The target is a DUF2884 family protein from Thermomonas.

Target sequence: MIRLPHILLLTALPLAACSQPTPPPSAAAPTNAPRGLIAEQVDKALTQARKELRERNLSLNSELHIGDHTTARHAEARSLPKAEITPQGDLLIEGTPVPITPAQRQQLLDYRTQMIALAEAGMEIGLQGAEIAGDALKGALGAALGGEQAQQAFERRMEAKGQALETQARALCARLPALQARQQALAAALPAFRPYARITQADIDDCLSKQNGKSGAAVLSD

Starting minibinder sequence: NKEKIVELINKIKRQFEKAGLPEAAELMNDLAEETAEGEGYDVEKIEQVLKQAAFYAVMGIPRDVYKEVYRLMVEIAKLLKSN

Folding the sequences together gives this model.
């Protein structure tokens, strides 16, 4: 699931939310505007996706996308045997456990934990994007009724929200040096991992440079 | 108004194509075809699909594409209100 272009699973899950028709709510619990119903469905899907991240094996063949940046290019990952890190810290190559020491297991678990934390941070950005999108049509309708000043105010508001997401996307890029260091330590300690240590300094620099001046924050996309 | 709405939907489609979001572009293409085929158009369906498109726009960015898609959504909203 980490190889997730337009499938940051949370972003594809609005389709699942759309397939769960909800009658107009008569529920008394949430008093928020209709935005709250769409955000609630996305929160539920996000909670399920976090659970799956923690329970499933972490793929080492996936590309990492942050905005326009792609780390560990797809074509190169495709030529490598399928590799995964289990929740228990085992390294699997084509489904077969590699012999490891307890120290190597702890390094694999630490790397897995940091990758999951990065994915969870991307999901939080995706939740903000879904909330913005869920309210965007109402905002556009309000702007359509309010004349040119209302339209310009809507555009400024959406630009500000995009800049906030951009800032968060840059913060994801700032986590890459720590991941790179973990990959290099694993490559030194565990030869079977070495082909999968693909984060370079050039990737880190490219990630940071590609977030400058962008108004939106697509964290995990194809 | 139907013809103008279809034109605007296709402009959004082209923004998604430019951004490298082929699934979002296909979504817009399907909406444009459905809207063009009827004698009228289904406002609720158009609004539903535009919400999905807004999500792709927020998450699939370059910034110029993001801003242009939202601008085009305002234009469609004007036409839907002026029935």
């Amino acid at each position: 699931m980490i190889r997730l272009p337009h499938i940051l699973l949370l972003t594809a899950l609005p389709l699942a939310a759309c397939s769960q028709p909800t009658p107009p709510p008569s529920a008394a619990a949430p008093t928020n505007a209709p935005r709250g119903l769409i955000a609630e469905q996305v929160d539920k899907a996000l909670t399920q996706a976090r659970k799956e991240l923690r329970e499933r094996n972490l793929s080492l063949n996936s590309e990492l996308h942050i905005g326009d940046h792609t780390t560990a290019r797809h074509a190169e990952a495709r030529s490598l045997p399928k590799a995964e890190i289990t929740p228990q810290g085992d390294l699997l190559i084509e489904g077969t456990p590699v012999p490891i020491t307890p120290a190597q297991r702890q390094q694999l678990l630490d790397y897995r934990t940091q990758m999951i934390a990065l994915a969870e941070a991307g999901m939080e950005i995706g939740l903000q994007g879904a909330e913005i999108a869920g309210d965007a049509l109402k905002g556009a309708l309000g702007a359509a009724l309010g004349g040119e000043q209302a339209q310009q105010a809507f555009e400024r508001r959406m630009e500000a929200k995009g800049q906030a997401l951009e800032t968060q996307a840059r913060a994801l890029c700032a986590r890459l040096p720590a991941l790179q260091a973990r990959q290099q330590a694993l490559a030194a300690a565990l030869p079977a991992f070495r082909p999968y240590a693909r984060i370079t300094q050039a990737d880190i620099d490219d990630c940071l440079s590609k977030q400058n001046g962008k108004s939106g924050a697509a964290v995990l996309s194809d | 108004n139907k013809e103008k709405i279809v034109e605007l939907i296709n402009k959004i489609k082209r923004q998604f194509e430019k951004a490298g979001l082929p699934e979002a572009a296909e979504l817009m293409n399907d909406l444009a075809e459905e809207t063009a085929e009827g004698e009228g158009y289904d406002v609720e369906k158009i609004e539903q699909v535009l919400k999905q498109a807004a999500f792709y726009a927020v998450m699939g960015i370059p910034r110029d594409v993001y801003k242009e898609v939202y601008r085009l959504m305002v234009e469609i909203a004007k036409l839907l209100k002026s029935n």

All structures and binding effects described here are computed predictions, not measurements.

## Round 1: R63Q and K67H

Checked in silico, the pair R63Q and K67H looks like a downgrade from the parent, the best design so far. Both edits remove positive charge from binder helix 4, but neither design docks reliably, so contacts cannot explain the loss or assign it to either edit.

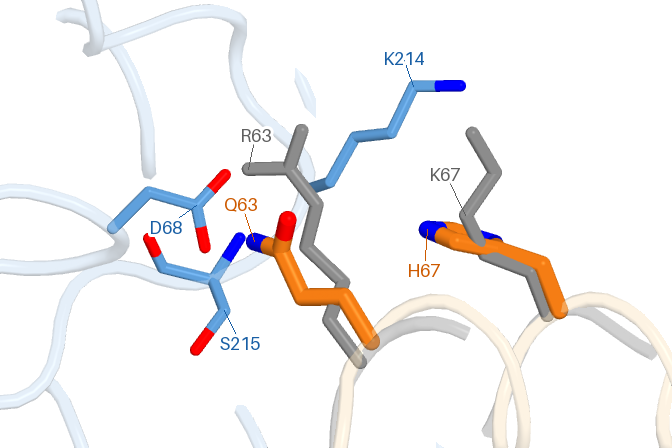
R63Q and K67H near target Asp68, Lys214 and Ser215, with the old binder overlaid on the new pose (old side chains gray, new ones orange, target residues blue). The close-ups each come from a single predicted structure, whose polar contacts are dashed; the description keeps to bonds found in a majority of the models.

## Round 2: M59F

When introduced into this binder, M59F is predicted to impair binding. A rigid ring replaces a flexible side chain in helix 3, but the binding mode remains uncertain and offers no structural explanation.

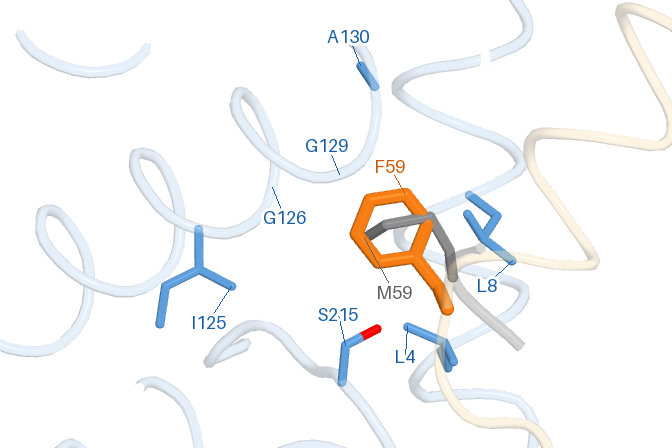
M59F near target Leu8, Ile125 and Gly129.

## Round 3: E47Q

Variant E47Q is predicted to behave much like the parent. Removing this negative charge from helix 3 still yields no dependable placement on the target, and the starting design remains the parent.

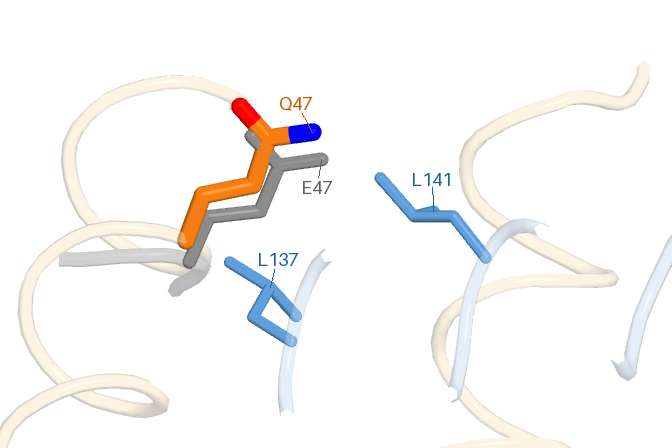
E47Q beside target Leu137 and Leu141.

## Round 4: Y66R

In silico, Y66R looks like a large upgrade. With tyrosine at this helix 4 position, the binder has no well-defined placement. Arg66 forms salt bridges with target Glu159 and Glu166 and a hydrogen bond to the backbone of target Gly213. Its long, positively charged side chain probably anchors the binder between an acidic helix face and a neighbouring loop, as a neutral ring cannot. Y66R is carried forward.

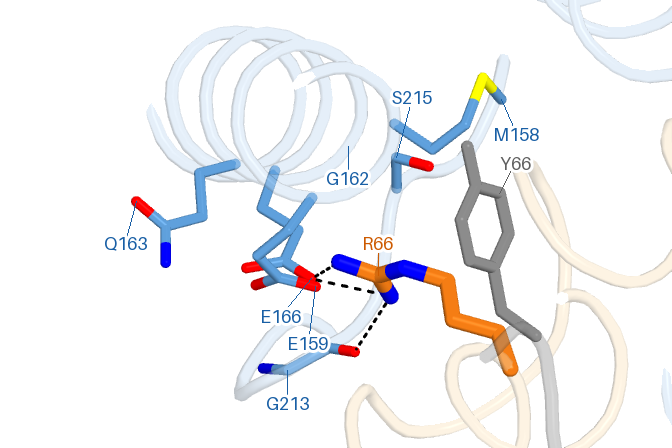
Y66R among target Glu159, Glu166 and Gly213.

## Round 5: Q52E

Introduced into the new parent, Q52E has no appreciable effect on predicted binding and is not kept. In binder helix 3, Gln52 has no consistent partner, and Glu52 only grazes target Leu4. Elsewhere, binder Lys67 gains contact with target Glu159 while binder Lys51 loses target Leu137. The position seems peripheral enough to tolerate a charge.

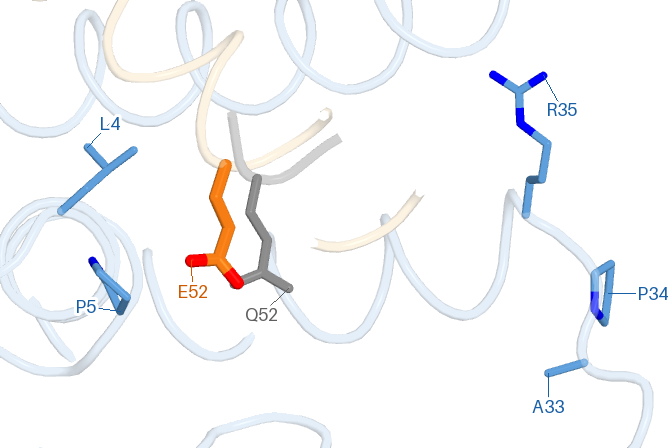
Q52E near target Leu4, Pro5 and Arg35.

## Round 6: M73V

Variant M73V is modelled as a severely compromised binder. Met73, in binder helix 4, rests against target Ala136 and Ala140, whereas valine scarcely reaches Ala140. The binder shifts, bringing its Leu50 against target Leu137. The small alanines probably leave a space that a long nonpolar side chain fills and a short, branched one cannot.

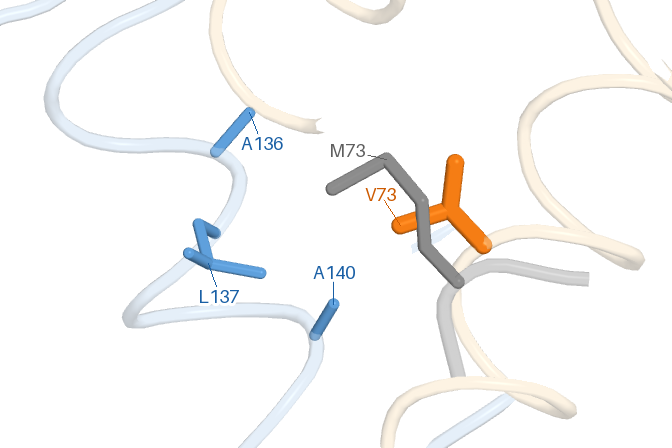
M73V facing target Ala136, Leu137 and Ala140.

## Round 7: R63L

Assessed computationally, R63L looks like a downgrade. Binder Arg63 lies against target Glu159 and Gln163 and forms salt bridges with Glu159 and Glu166. Leucine makes only a main-chain hydrogen bond to target Gly213, and binder Val58 loses contact with target Gly129. Lost charge pairing is the likely cause, which agrees with round 1, although R63Q is not isolated there.

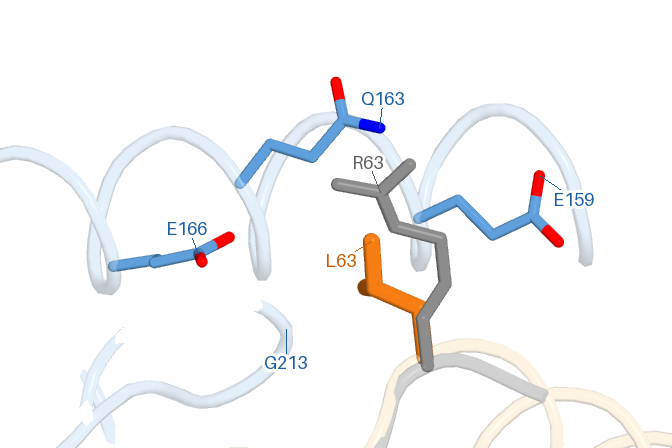
R63L near target Glu159, Gln163, Glu166 and Gly213.

## Round 8: Q48F and A77M

When introduced together, Q48F and A77M leave predicted binding about the same, and neither is kept. Binder position 48, in helix 3, makes no lasting contact with either side chain. In helix 4, Ala77 touches target Leu141, and methionine extends this to Leu137 and Ala140, but binder Met73 loses target Ala136. These changes may offset each other, though the separate effects of the edits are unknown.

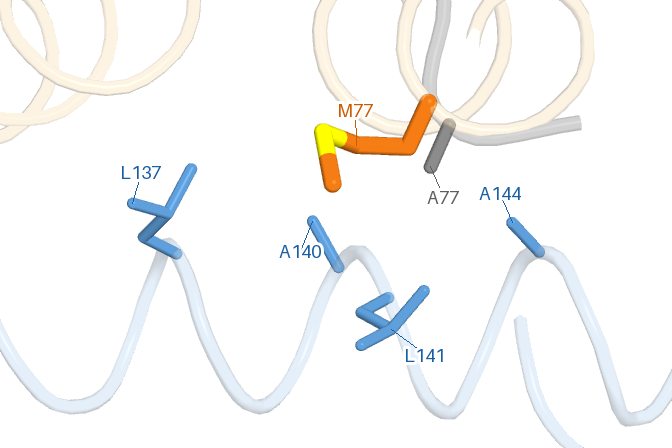
A77M beside target Leu137, Ala140 and Leu141.

## Round 9: V74Y

Variant V74Y is predicted to be a weaker binder. Val74, in binder helix 4, nestles among target Ala140, Ala143, Gln151 and Phe154. Tyrosine exchanges Ala140 for Ala144 and hydrogen-bonds to the Ala143 backbone, while binder Ala77 picks up target Ala140. The site appears to suit a compact nonpolar group, and the new hydrogen bond may not repay the cost of fitting a large ring.

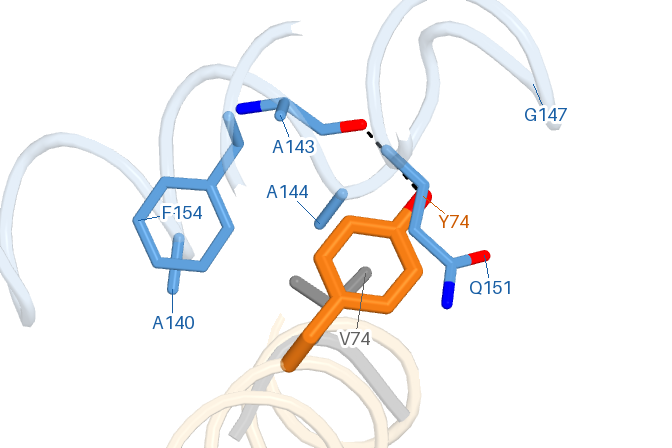
V74Y among target Ala143, Ala144, Gln151 and Phe154.

## Round 10: R71K

Checked in silico, R71K looks like an even trade and is not kept. Arg71, in binder helix 4, brushes target Gln151 and Glu155, while lysine keeps the charge and settles against Glu155. The binder shifts: its Lys67 and Tyr70 gain target Glu159 and Phe154 respectively, and its Arg66 loses the hydrogen bond to target Gly213. The gains and the loss plausibly balance.

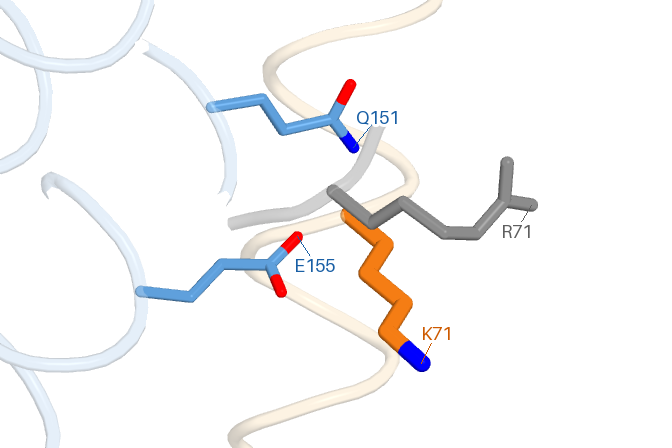
R71K beside target Gln151 and Glu155.

## Round 11: G60W

Placed in the parent, G60W has little effect on computed binding and is set aside. Binder Gly60, at the end of helix 3, lightly touches target Lys214 and Ser215. Tryptophan instead leans on target Gly67 as the binder repositions, suggesting that bulk can be accommodated here without net benefit.

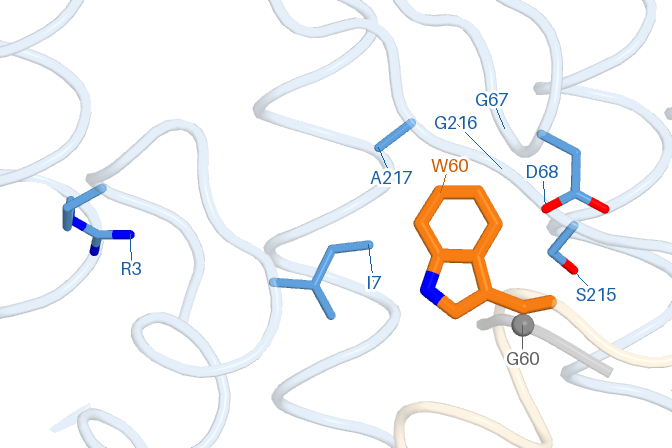
G60W near target Gly67, Asp68 and Ser215.

## Round 12: M59Y

Variant M59Y behaves in the model as a compromised binder. Binder Met59 contacts target Ile125, Gly129, Gly216 and Ala217. Tyrosine trades Ile125 for Gly126, hydrogen-bonding to its backbone. Binder Gly60 gains a backbone hydrogen bond with target Ser215 and binder Met73 reaches target Leu137, but binder Arg66 loses its bond to target Gly213. Taken with M59F, this suggests that a rigid ring fits less well than flexible methionine.

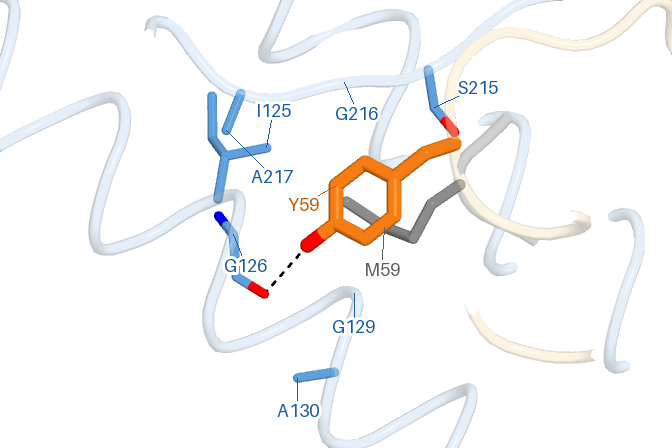
M59Y among target Ile125, Gly126, Gly129 and Gly216.

## Round 13: M59E

By computation, M59E looks like a large downgrade. Glutamate gives up all of methionine's contacts and meets target Leu165 instead. Binder Val58 gains target Ala133, but binder Glu47 and Phe55 lose target Leu137 and Gly129 respectively, and the bond from binder Arg66 to target Gly213 breaks again. A charge is probably costly to bury in this nonpolar site, and Met59 stays.

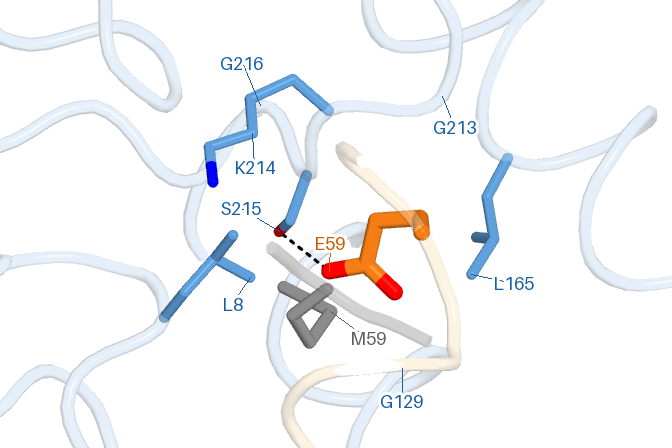
M59E near target Gly129, Leu165 and Gly216.

## Round 14: Q48E and I61G

When introduced together, Q48E and I61G are predicted to improve binding, and both are carried forward. Binder position 48 still has no stable partner, and position 61, in the loop between helices 3 and 4, only skims target Gly213 and Lys214 before and after. Elsewhere, binder Tyr70 gains contact with target Ala136 and Phe154. A more flexible loop might let helix 4 seat better, but the edited residues' own contacts do not explain the gain, and neither edit can be credited alone.

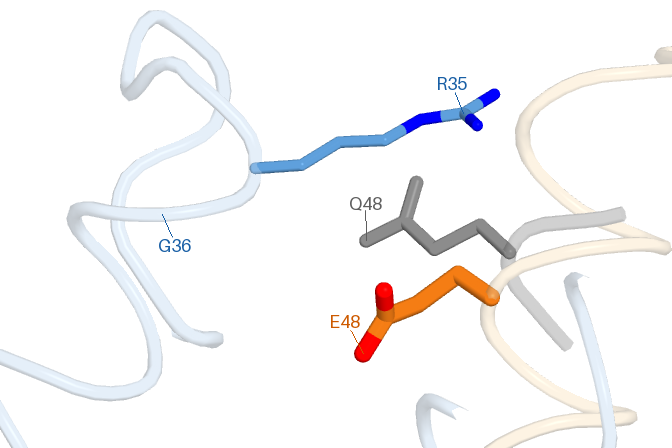
Q48E near target Arg35 and Gly36.

## Round 15: K81L

Variant K81L is predicted to be equivalent to the new parent and is not kept. Lys81, near the end of binder helix 4, lies across target Leu141 and Leu145. Leucine retains only Leu145, and binder Glu47 also loses target Leu141. The hydrocarbon stem of lysine may already supply the nonpolar contact that leucine offers.

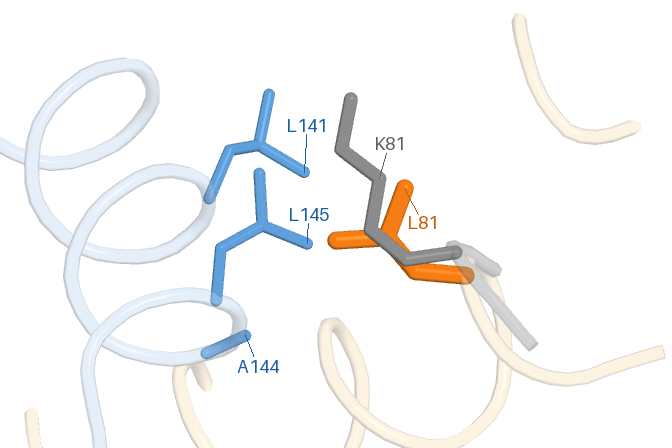
K81L beside target Leu141, Ala144 and Leu145.

## Round 16: P22K and K81L

Checked in silico, P22K with K81L looks neutral, and the parent stands. Binder position 22, in helix 2, has no persistent contact as proline or lysine. Here binder Leu81 keeps both target Leu141 and Leu145, although binder Glu47 again loses Leu141. As in round 15, leucine seems to offer no advantage over lysine.

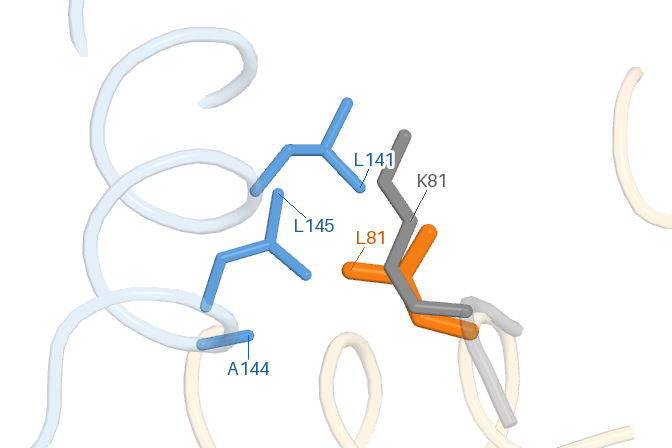
K81L in the double variant, beside target Leu141, Ala144 and Leu145.

## The best design and what the target wants

The best design is the round 14 variant, carrying Q48E, I61G and Y66R. It ranks far above the start, and its interface is predicted with confidence.

Final sequence: NKEKIVELINKIKRQFEKAGLPEAAELMNDLAEETAEGEGYDVEKIEEVLKQAAFYAVMGGPRDVRKEVYRLMVEIAKLLKSN

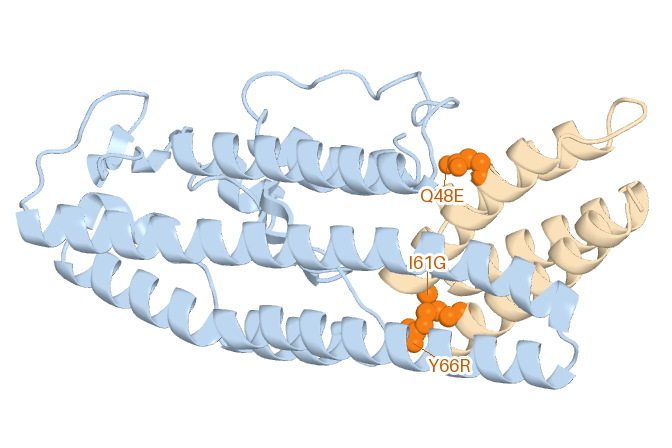
The final complex, with the target pale blue, the binder pale orange and side chains that differ from the start as orange spheres.

The predictions favor an interface carried by binder helices 3 and 4. Above all they favor arginine at binder position 66, paired with target Glu159 and Glu166, supported by a second arginine at 63. Against the target's nonpolar surface, rich in glycine and alanine, they favor long, flexible methionines at binder positions 59 and 73 and a compact valine at 74. Binder Phe55, Val58 and Tyr70 add nonpolar contact, though no edit tests them. Binder Glu48 and Gly61 are favored as a pair.

The changes to avoid, according to the predictions, are a negative charge at 59 and a short, branched side chain at 73, followed by aromatic rings at 59 or 74 and loss of the positive charge at 63. The edits tried at binder positions 52, 60, 71 and 81 are tolerated but bring no expected gain in binding.